Designing a minibinder against a bacterial zinc transporter

The surface that the binder covers is made of beta strands, a neighbouring helix and several loops, and it mixes hydrophobic side chains with polar and charged ones. It belongs to a zinc transporter from the Klebsiella/Raoultella group, and the sequence shown may be just one domain of that protein.

Target sequence: MSQDVTLKMLKPDFDMEVSGLVYGYLFREGNAPRQISSNEVCAEYHELVGENDFVWLHLNLNHATAEKWLMAHFPVDDFFFEEIRDGSHTTRIERQGDSLFAVLNDVLFNPKETTSETSTLWLYCSQKLVVTARYKPLRFIEWMLPRLAALKVNSSTELLAFFAGRAGGGAGAGGPAGQPPR

Starting binder, 67 residues: VSETEKTLTIRFKKPGGRNGLVSIVPVGDDDRLYADDDEEIVSQSAERIDDPDSITITFRFRVRRRR

Computed backbone of the complex, before any changes:
Amino acid sequence: MSQDVTLKMLKPDFDMEVSGLVYGYLFREGNAPRQISSNEVCAEYHELVGENDFVWLHLNLNHATAEKWLMAHFPVDDFFFEEIRDGSHTTRIERQGDSLFAVLNDVLFNPKETTSETSTLWLYCSQKLVVTARYKPLRFIEWMLPRLAALKVNSSTELLAFFAGRAGGGAGAGGPAGQPPR
Amino acid sequence: VSETEKTLTIRFKKPGGRNGLVSIVPVGDDDRLYADDDEEIVSQSAERIDDPDSITITFRFRVRRRR
């Protein structure tokens, strides 16, 4: 068997092709957030025992498999998928039973700038699960990741409140950390 | 042209044990917060109040009429 055949078996990042998962994080009360892969996250989610413990999934919607992978492994309300497929970017927050759904845009509140491009985040929040999904990378996610432990998020609803307060460009209650420029 | 404010307040119960959240109790009229078709959102925010038996989040959109 040649090395070329062996190299063909060493495929690119398998997690992205199967799941569309960009980042996965496990939040256990009293512990730092731990990054986990698509191969680990389903087992970790089903083994959560703490009432405040949850998993955060950040998905790239440009991957055709992202929705299917999420549906196959996690109990996300069908409403979330219907809203993503509908494609409306209208900013909104809705309660669905014991879950929240949101479409959030980075609203640039800068009357002196000539360009106000926004990016859209689809969000689902339940007790044990937060899902954020996007087509275009969001700058505040990149700002947030290295600071995640310092945010001291203790429940899924705290992470929801952080996203809902940050996506509008920082008009809300200021956090101890500096806000992203969007 | 003036801005107006829309809000949605949601209360999350803390079940008997520690700070686990198992249910949502809406506060106010609606289950939804959105900008109408003729509105643009000028800013949005969320304010969180943490009490011994609940967490209350108030989401706010400041909106104005689109041209």
């Amino acid at each position: 068997m040649s090395q070329d055949v062996t190299l063909k078996m060493l495929k690119p990042d398998f997690d992205m092709e199967v799941s569309g998962l960009v980042y996965g994080y496990l939040f256990r009360e009293g512990n730092a957030p731990r990054q986990i892969s698509s191969n680990e996250v389903c087992a970790e989610y089903h083994e959560l025992v703490g009432e405040n413990d949850f998993v955060w999934l950040h998905l790239n919607l440009n991957h055709a498999t992202a929705e299917k992978w999420l549906m196959a492994h996690f109990p996300v309300d069908d409403f979330f998928f219907e809203e993503i497929r509908d494609g409306s970017h209208t900013t909104r927050i809705e309660r669905q039973g014991d879950s929240l759904f949101a479409v959030l845009n980075d609203v640039l509140f800068n009357p002196k700038e000539t360009t106000s491009e926004t990016s859209t985040l689809w969000l689902y929040c339940s007790q044990k699960l937060v899902v954020t999904a996007r087509y275009k990378p969001l700058r505040f996610i990149e700002w947030m990741l290295p600071r995640l432990a310092a945010l001291k998020v203790n429940s899924s609803t705290e992470l929801l409140a952080f996203f809902a307060g940050r996506a509008g460009g920082g008009a809300g209650a200021g956090g101890p950390a500096g806000q992203p420029p969007r | 042209v003036s801005e107006t404010e829309k809000t949605l307040t949601i209360r999350f119960k803390k079940p008997g044990g520690r700070n686990g959240l198992v249910s949502i109790v809406p506060v106010g009229d609606d289950d939804r917060l959105y900008a109408d078709d003729d509105e643009e959102i000028v800013s949005q925010s969320a304010e969180r109040i943490d009490d011994p038996d609940s967490i209350t989040i108030t989401f706010r959109f400041r909106v104005r009429r689109r041209r």

All structures and binding changes here are computed predictions, and none has been observed in an experiment. Every substitution is in the binder. Each mutant is built on and compared with the reference, the best design so far, which at first is the starting binder.

Would changing phenylalanine 59 to leucine compromise the binder's hold? Prediction: yes, it likely would. In the reference, Phe59 reaches from the binder's fifth strand to the target's Ile93, Leu160 and Ala164, spanning strand and helix. Leucine is also hydrophobic but may be too small to bridge them. The mutant has no reliable modelled pose, so that explanation is tentative.

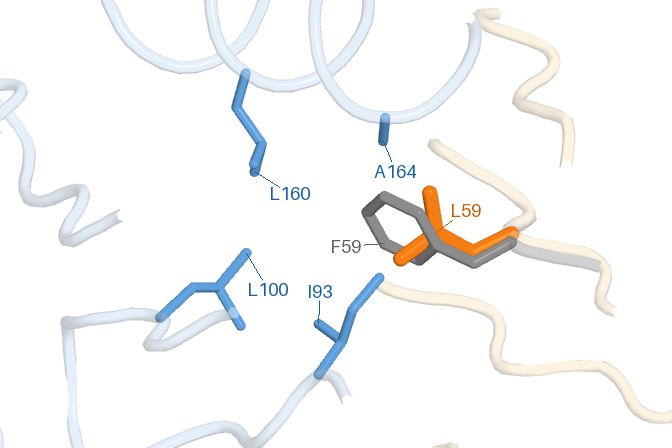
Phenylalanine 59 to leucine near target Ile93, Leu100, Leu160 and Ala164, with the old side chain gray, the new one orange and target residues blue. Each close-up shows one of several predicted models, with close polar atoms joined by dashes; the discussion ignores those that don't recur across predictions.

Is leucine 21 to methionine, together with alanine 35 to serine, favourable for binding? Prediction: no, unfavourable. In a binder loop, Met21 rests against the target's Gln127, where Leu21 makes a backbone hydrogen bond. Ser35, like alanine, only grazes the target's Thr90 and Thr91. The binder also loses the packing of Leu33 on target Ile93 and the salt bridge from Arg48 to target Glu158. Neither substitution can be blamed alone.

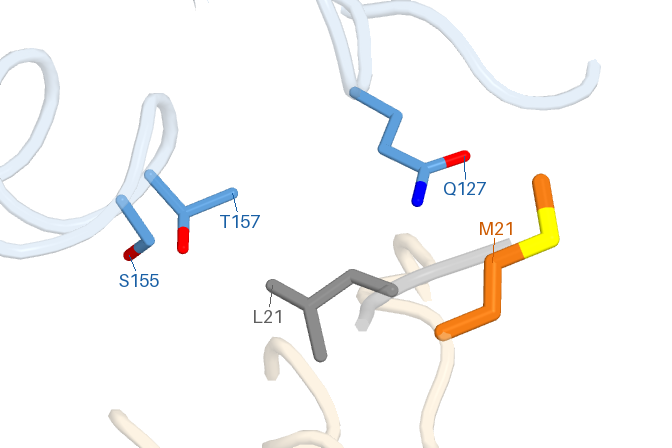
Leucine 21 to methionine, with target Gln127, Ser155 and Thr157.

Does the mutant with aspartate 50 to isoleucine and phenylalanine 61 to methionine outperform the reference? Prediction: no, it underperforms. Binder Asp50 lies near the like-charged Glu158 of the target, so removing it might seem helpful. But the mutant also gives up the Phe61 ring, which covers the target's Thr91, Arg92 and Ile93. No dependable pose emerges, and the two effects cannot be separated.

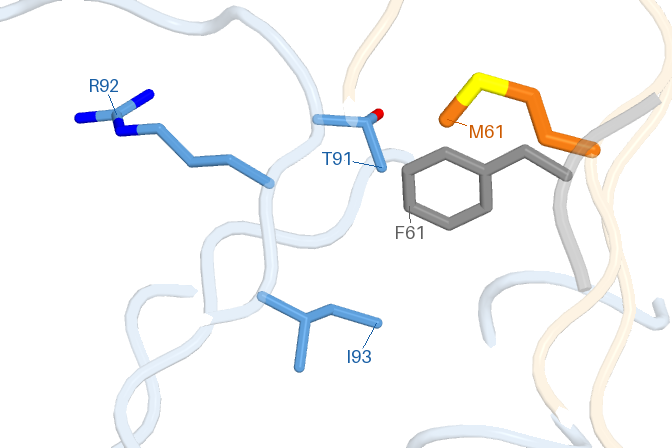
Phenylalanine 61 to methionine, with target Thr91, Arg92 and Ile93.

Would aspartate 31 to histidine plus arginine 32 to histidine hurt the binder's grip? Prediction: yes, binding would weaken. The original residues form complementary salt bridges, binder Asp31 with target Arg95 and binder Arg32 with target Glu94. Histidine is mostly uncharged at neutral pH and probably replaces neither well, though the mutant's pose is too uncertain to show its contacts.

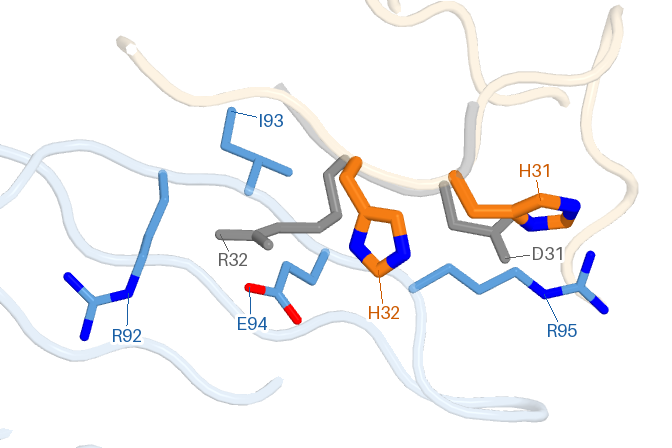
Aspartate 31 and arginine 32 each to histidine, with target Arg92, Ile93, Glu94 and Arg95.

Before alanine 35 to valine goes on an order sheet, does it hurt binding? Prediction: no, it helps. Where alanine hardly reaches the target, Val35 packs against target Thr91 and shares a backbone hydrogen bond with it. Valine's branched side chain favours strand geometry, so it may extend the pairing between the binder's third strand and the target's strand. Nearby, binder Tyr34 and Asp37 pick up target Thr90, although Leu21, Leu33 and Phe59 give up some contact. This mutant becomes the reference.

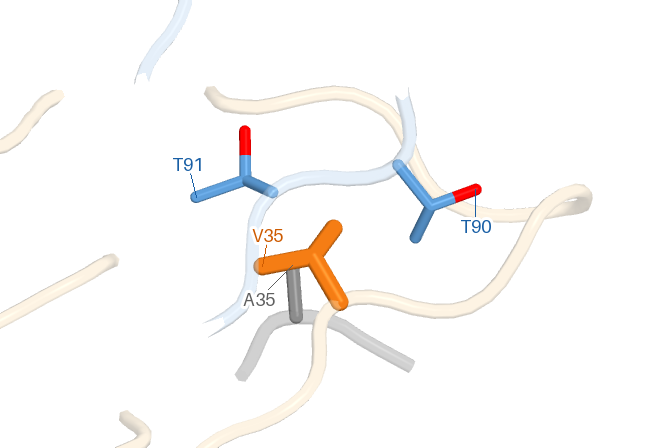
Alanine 35 to valine, with target Thr90 and Thr91.

Is aspartate 37 to histidine a gain or a loss for binding? Prediction: seemingly a loss. Asp37, in the loop after that binder strand, hydrogen bonds to the target's Thr90, whereas His37 only brushes it. A compact carboxylate is a good hydrogen bond acceptor, and the bulkier ring apparently cannot take its place.

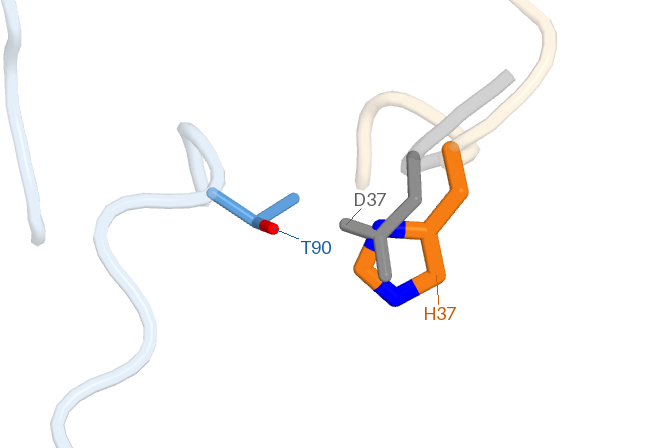
Aspartate 37 to histidine, with target Thr90.

Would isoleucine 24 to leucine with phenylalanine 61 to glycine compromise the hold? Prediction: yes, severely. On the binder's second strand, Leu24 keeps the contact with target Arg95 but trades target Asp98 and Ser99 for Leu100. Gly61 has no side chain to cover the target's Thr91 and Ile93, and the binder shifts position. The missing ring is a plausible cause, but both substitutions may contribute.

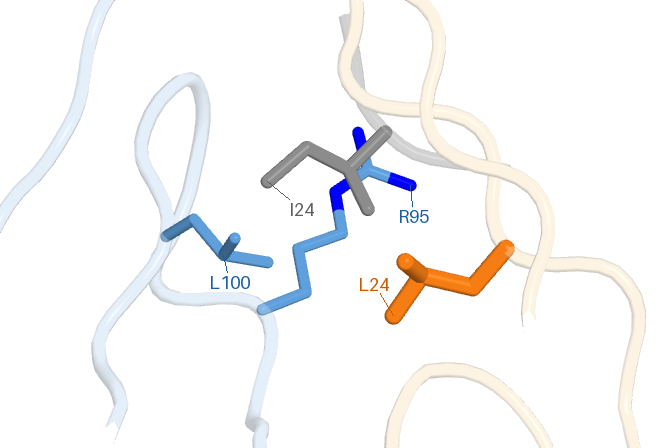
Isoleucine 24 to leucine, with target Arg95 and Leu100 and the old binder laid onto the new pose.

Could leucine 8 to arginine be a favourable change? Prediction: no, strongly unfavourable. Leu8, on the binder's first strand, sits against the target's Ile93, while Arg8 finds no lasting contact. A charged group is costly to bury beside a hydrophobic side chain, which probably explains the drop.

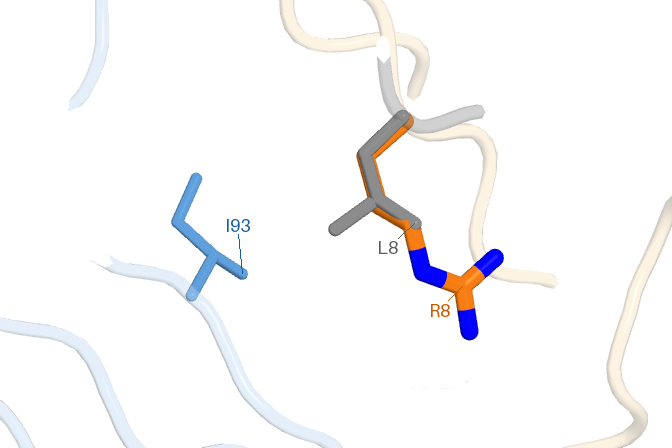
Leucine 8 to arginine, with target Ile93.

Does isoleucine 57 to threonine outperform the reference? Prediction: no, it falls far behind. Ile57, on the fifth binder strand, packs against Leu160 and Ala161 of the target helix. Thr57 merely skims target Thr157 and Ala161, the pose moves, and binder Ala46 leaves target Ala164. Threonine keeps the branched shape but is smaller and polar, suggesting that this helix face needs hydrophobic bulk.

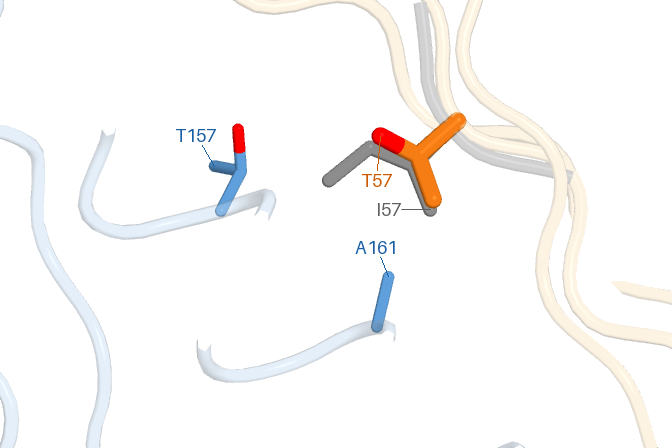
Isoleucine 57 to threonine, with target Thr157 and Ala161 and the old binder laid onto the new pose.

Would phenylalanine 61 to leucine hurt the grip? Prediction: yes, it would weaken binding greatly. Leu61 still meets the target's Thr91 but no longer its Ile93, and binder Tyr34 and Asp37 both let go of target Thr90. This mutant isolates position 61. In keeping with the methionine and glycine mutants, it suggests that the breadth of the ring matters as well as its hydrophobicity.

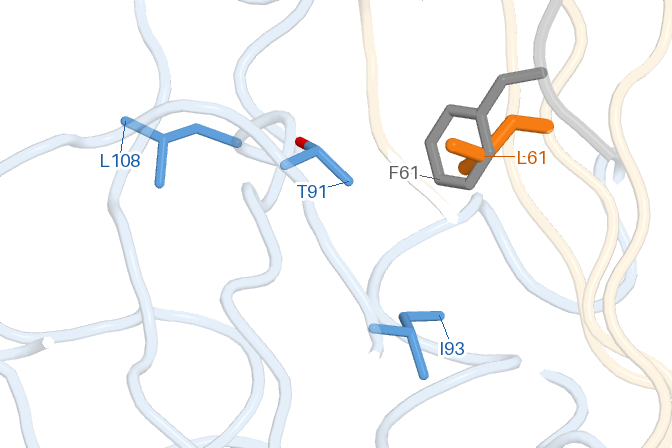
Phenylalanine 61 to leucine, with target Thr91, Ile93 and Leu108.

Does binding suffer with asparagine 19 to glutamate and arginine 48 to valine? Prediction: no, the pair is essentially neutral. Binder Asn19 only grazes the target's Glu51 and Asn52, and Glu19 makes no stable contact. Val48 touches the target helix more lightly than Arg48, which rests on its Ala161, but binder Ile57 gains target Thr157 and binder Phe59 regains target Leu160. These changes may offset one another, and the reference stays.

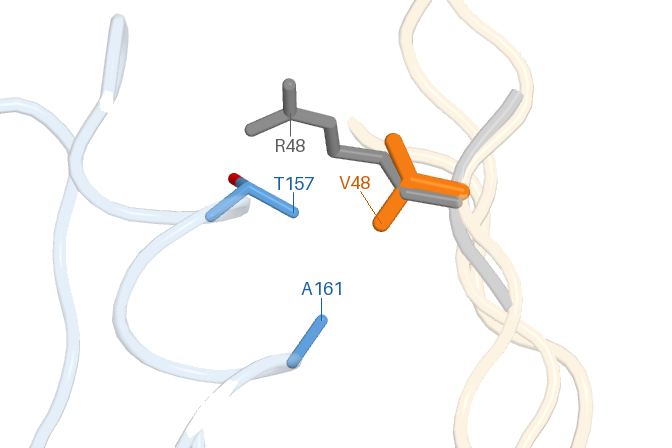
Arginine 48 to valine, with target Thr157 and Ala161 and the old binder laid onto the new pose.

Is leucine 8 to arginine combined with isoleucine 55 to methionine a gain or a loss? Prediction: seemingly a large loss. Binder Met55 lies against the target's Thr157, Glu158 and Ala161, more contact than isoleucine makes, but Arg8 scarcely touches target Ile93. Arg8 alone is already predicted to be very damaging, so it is the likely cause, and the added helix contact does not rescue it.

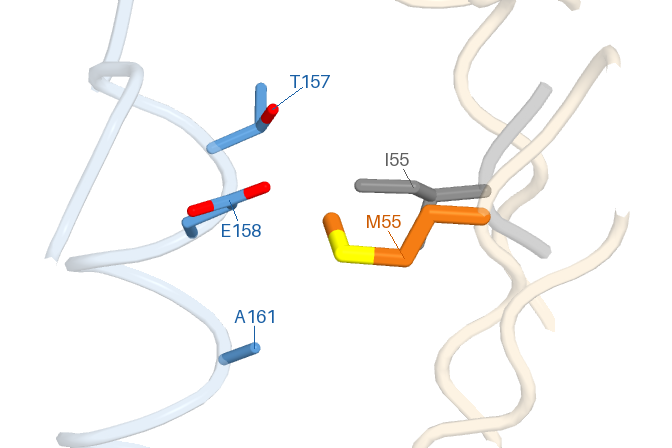
Isoleucine 55 to methionine, with target Thr157, Glu158 and Ala161.

Would glycine 20 to asparagine with valine 22 to phenylalanine compromise the hold? Prediction: unlikely; the hold would probably tighten. Both lie in a binder loop. Asn20 gives up glycine's backbone hydrogen bond to target Asn52. Phe22, however, packs on the target's Ser126 and Gln127, whereas valine only brushes target Thr157. Binder Ile24 and Tyr34 also gain hydrogen bonds to target Asp98 and Glu94, respectively. The ring's reach is an appealing explanation, though this pair alone cannot establish it. Both substitutions carry forward into the new reference.

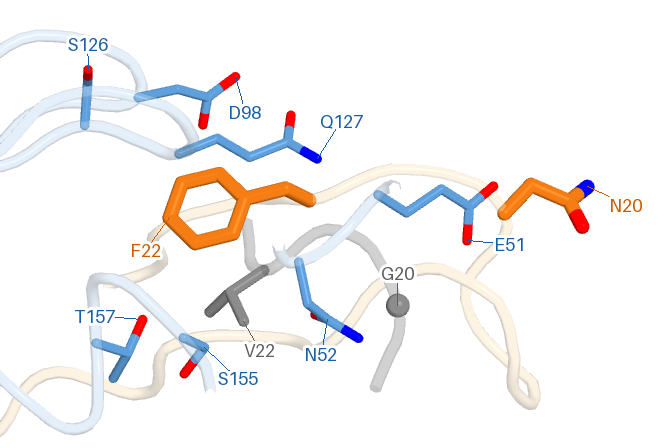
Valine 22 to phenylalanine and glycine 20 to asparagine, with target Glu51, Asn52, Asp98, Ser126, Gln127 and Thr157.

Is aspartate 31 to histidine favourable on its own? Prediction: no, unfavourable. Asp31, just before the binder's third strand, holds the target's Arg95 by a salt bridge and a backbone hydrogen bond. His31 keeps neither, and binder Pro26 also leaves that arginine. Binder Arg32 gains a salt bridge to target Glu94, but apparently this does not compensate.

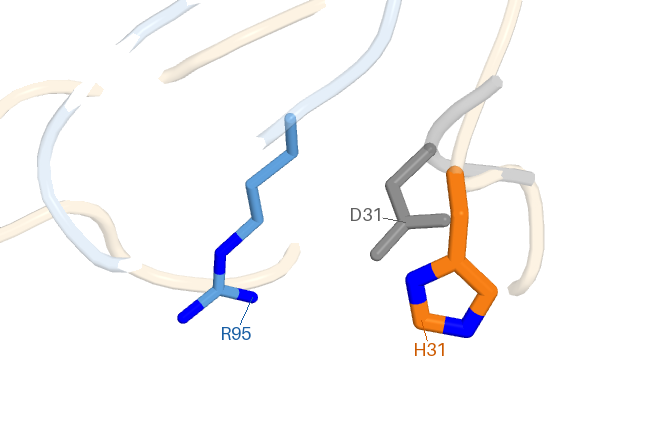
Aspartate 31 to histidine, with target Arg95.

Does phenylalanine 22 to leucine outperform the reference? Prediction: no, it underperforms badly. Leu22 stays against the target's Gln127 and makes a backbone hydrogen bond to it, but loses target Ser126. Farther away, binder Pro15 leaves target Glu51 and binder Ile55 leaves the helix. The larger, flat ring may help seat the binder beyond its own contacts.

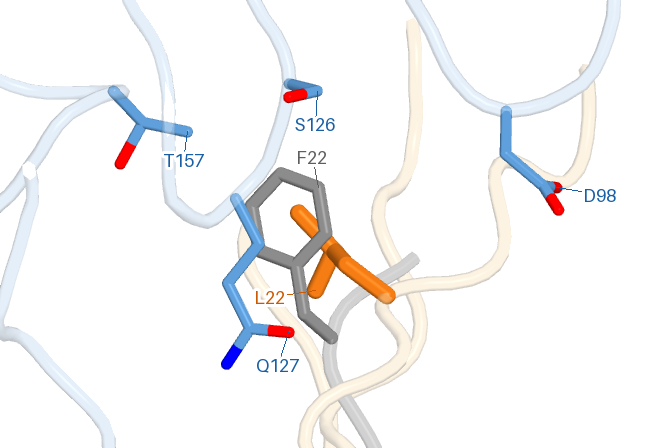
Phenylalanine 22 to leucine, with target Asp98, Ser126, Gln127 and Thr157.

Would aspartate 31 to tyrosine hurt the grip? Prediction: yes, binding would weaken. Tyr31 preserves the backbone hydrogen bond to the target's Arg95 but cannot form the salt bridge, and binder Pro26 again loses that arginine. Histidine and tyrosine both lack the negative charge, so charge is probably what counts here, although their bulk may also interfere.

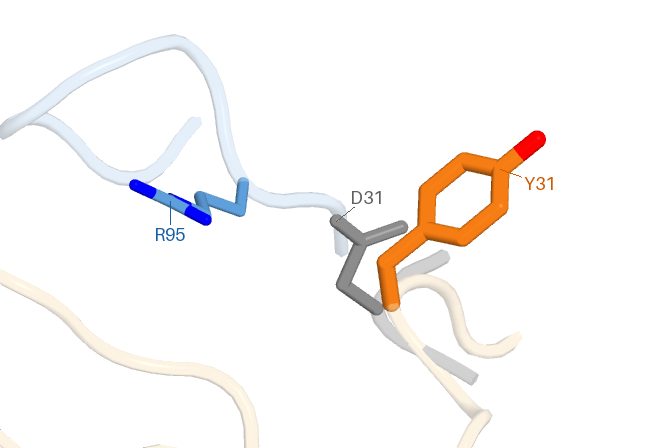
Aspartate 31 to tyrosine, with target Arg95.

Does phenylalanine 22 to threonine harm binding? Prediction: yes, binding suffers greatly. Thr22 makes only glancing contact with the target's Asp98 and Gln127, and the hydrogen bonds from binder Ile24 and Tyr34 to the target disappear. With valine, leucine and threonine all found in designs predicted to bind less well, a large aromatic side chain seems to suit this spot best.

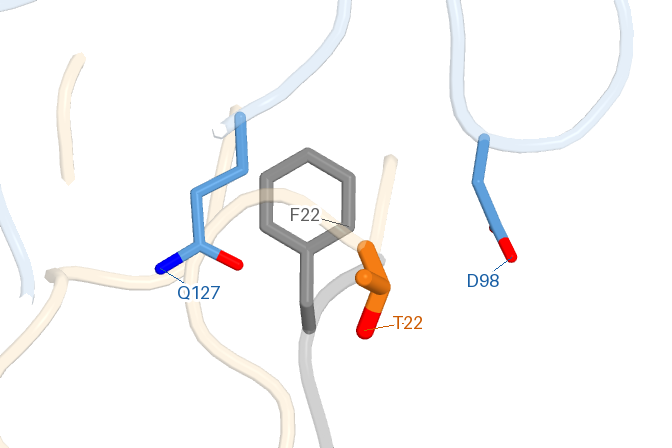
Phenylalanine 22 to threonine, with target Asp98 and Gln127 and the old binder laid onto the new pose.

Is arginine 18 to lysine with leucine 33 to isoleucine a gain or a loss? Prediction: seemingly a loss. Neither residue at binder loop position 18 holds the target. Ile33 keeps the backbone hydrogen bond to target Ile93 and adds packing against it, so the local contacts do not explain the result. Elsewhere some contacts form and others break, including binder Phe12 with target Leu160, and neither substitution can be singled out.

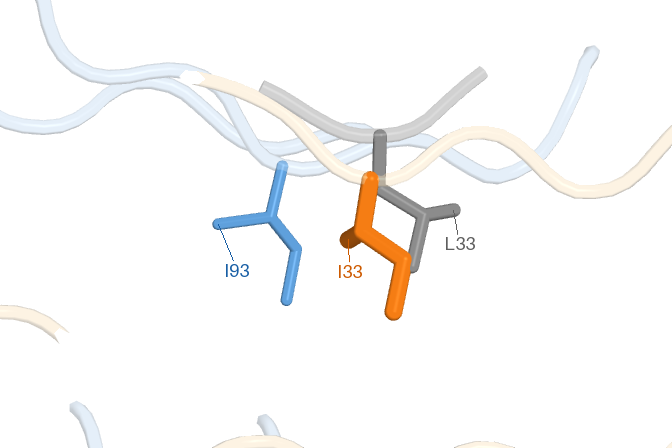
Leucine 33 to isoleucine, with target Ile93.

The best design overall carries alanine 35 to valine, glycine 20 to asparagine and valine 22 to phenylalanine. It is predicted to bind far better than the starting binder, and its interface is modelled with confidence.

Final binder: VSETEKTLTIRFKKPGGRNNLFSIVPVGDDDRLYVDDDEEIVSQSAERIDDPDSITITFRFRVRRRR

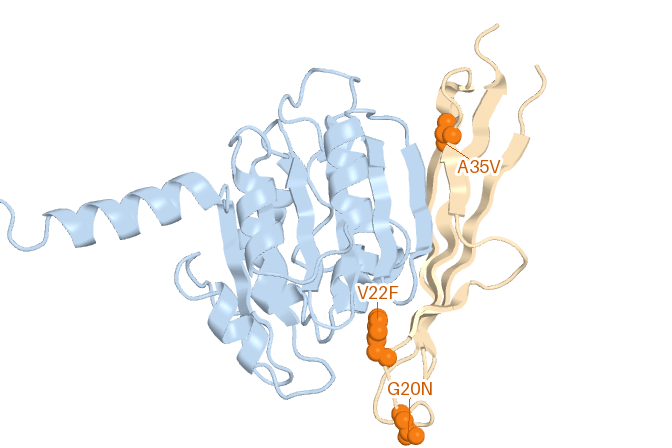
The whole final complex, with the target pale blue, the binder pale orange and the side chains that differ from the start as orange spheres.

For this target, the predictions favour a binder strand that pairs backbone to backbone with the target's Thr91, Ile93 and Arg95. Along it, they favour valine at binder position 35, with an aspartate at either end: Asp31 for the charge of target Arg95, and Asp37 for a hydrogen bond to target Thr90. They also favour hydrophobic cover over target Ile93 and the adjacent helix, supplied by binder Leu8, Ile57, Phe59 and Phe61, and a phenylalanine at binder position 22 against target Ser126 and Gln127. Binder positions 19 and 48 appear more tolerant, at least when changed together. The predictions argue against shrinking the rings at 22, 59 and 61, putting charged or polar side chains at 8 or 57, and replacing either of those aspartates with a neutral ring.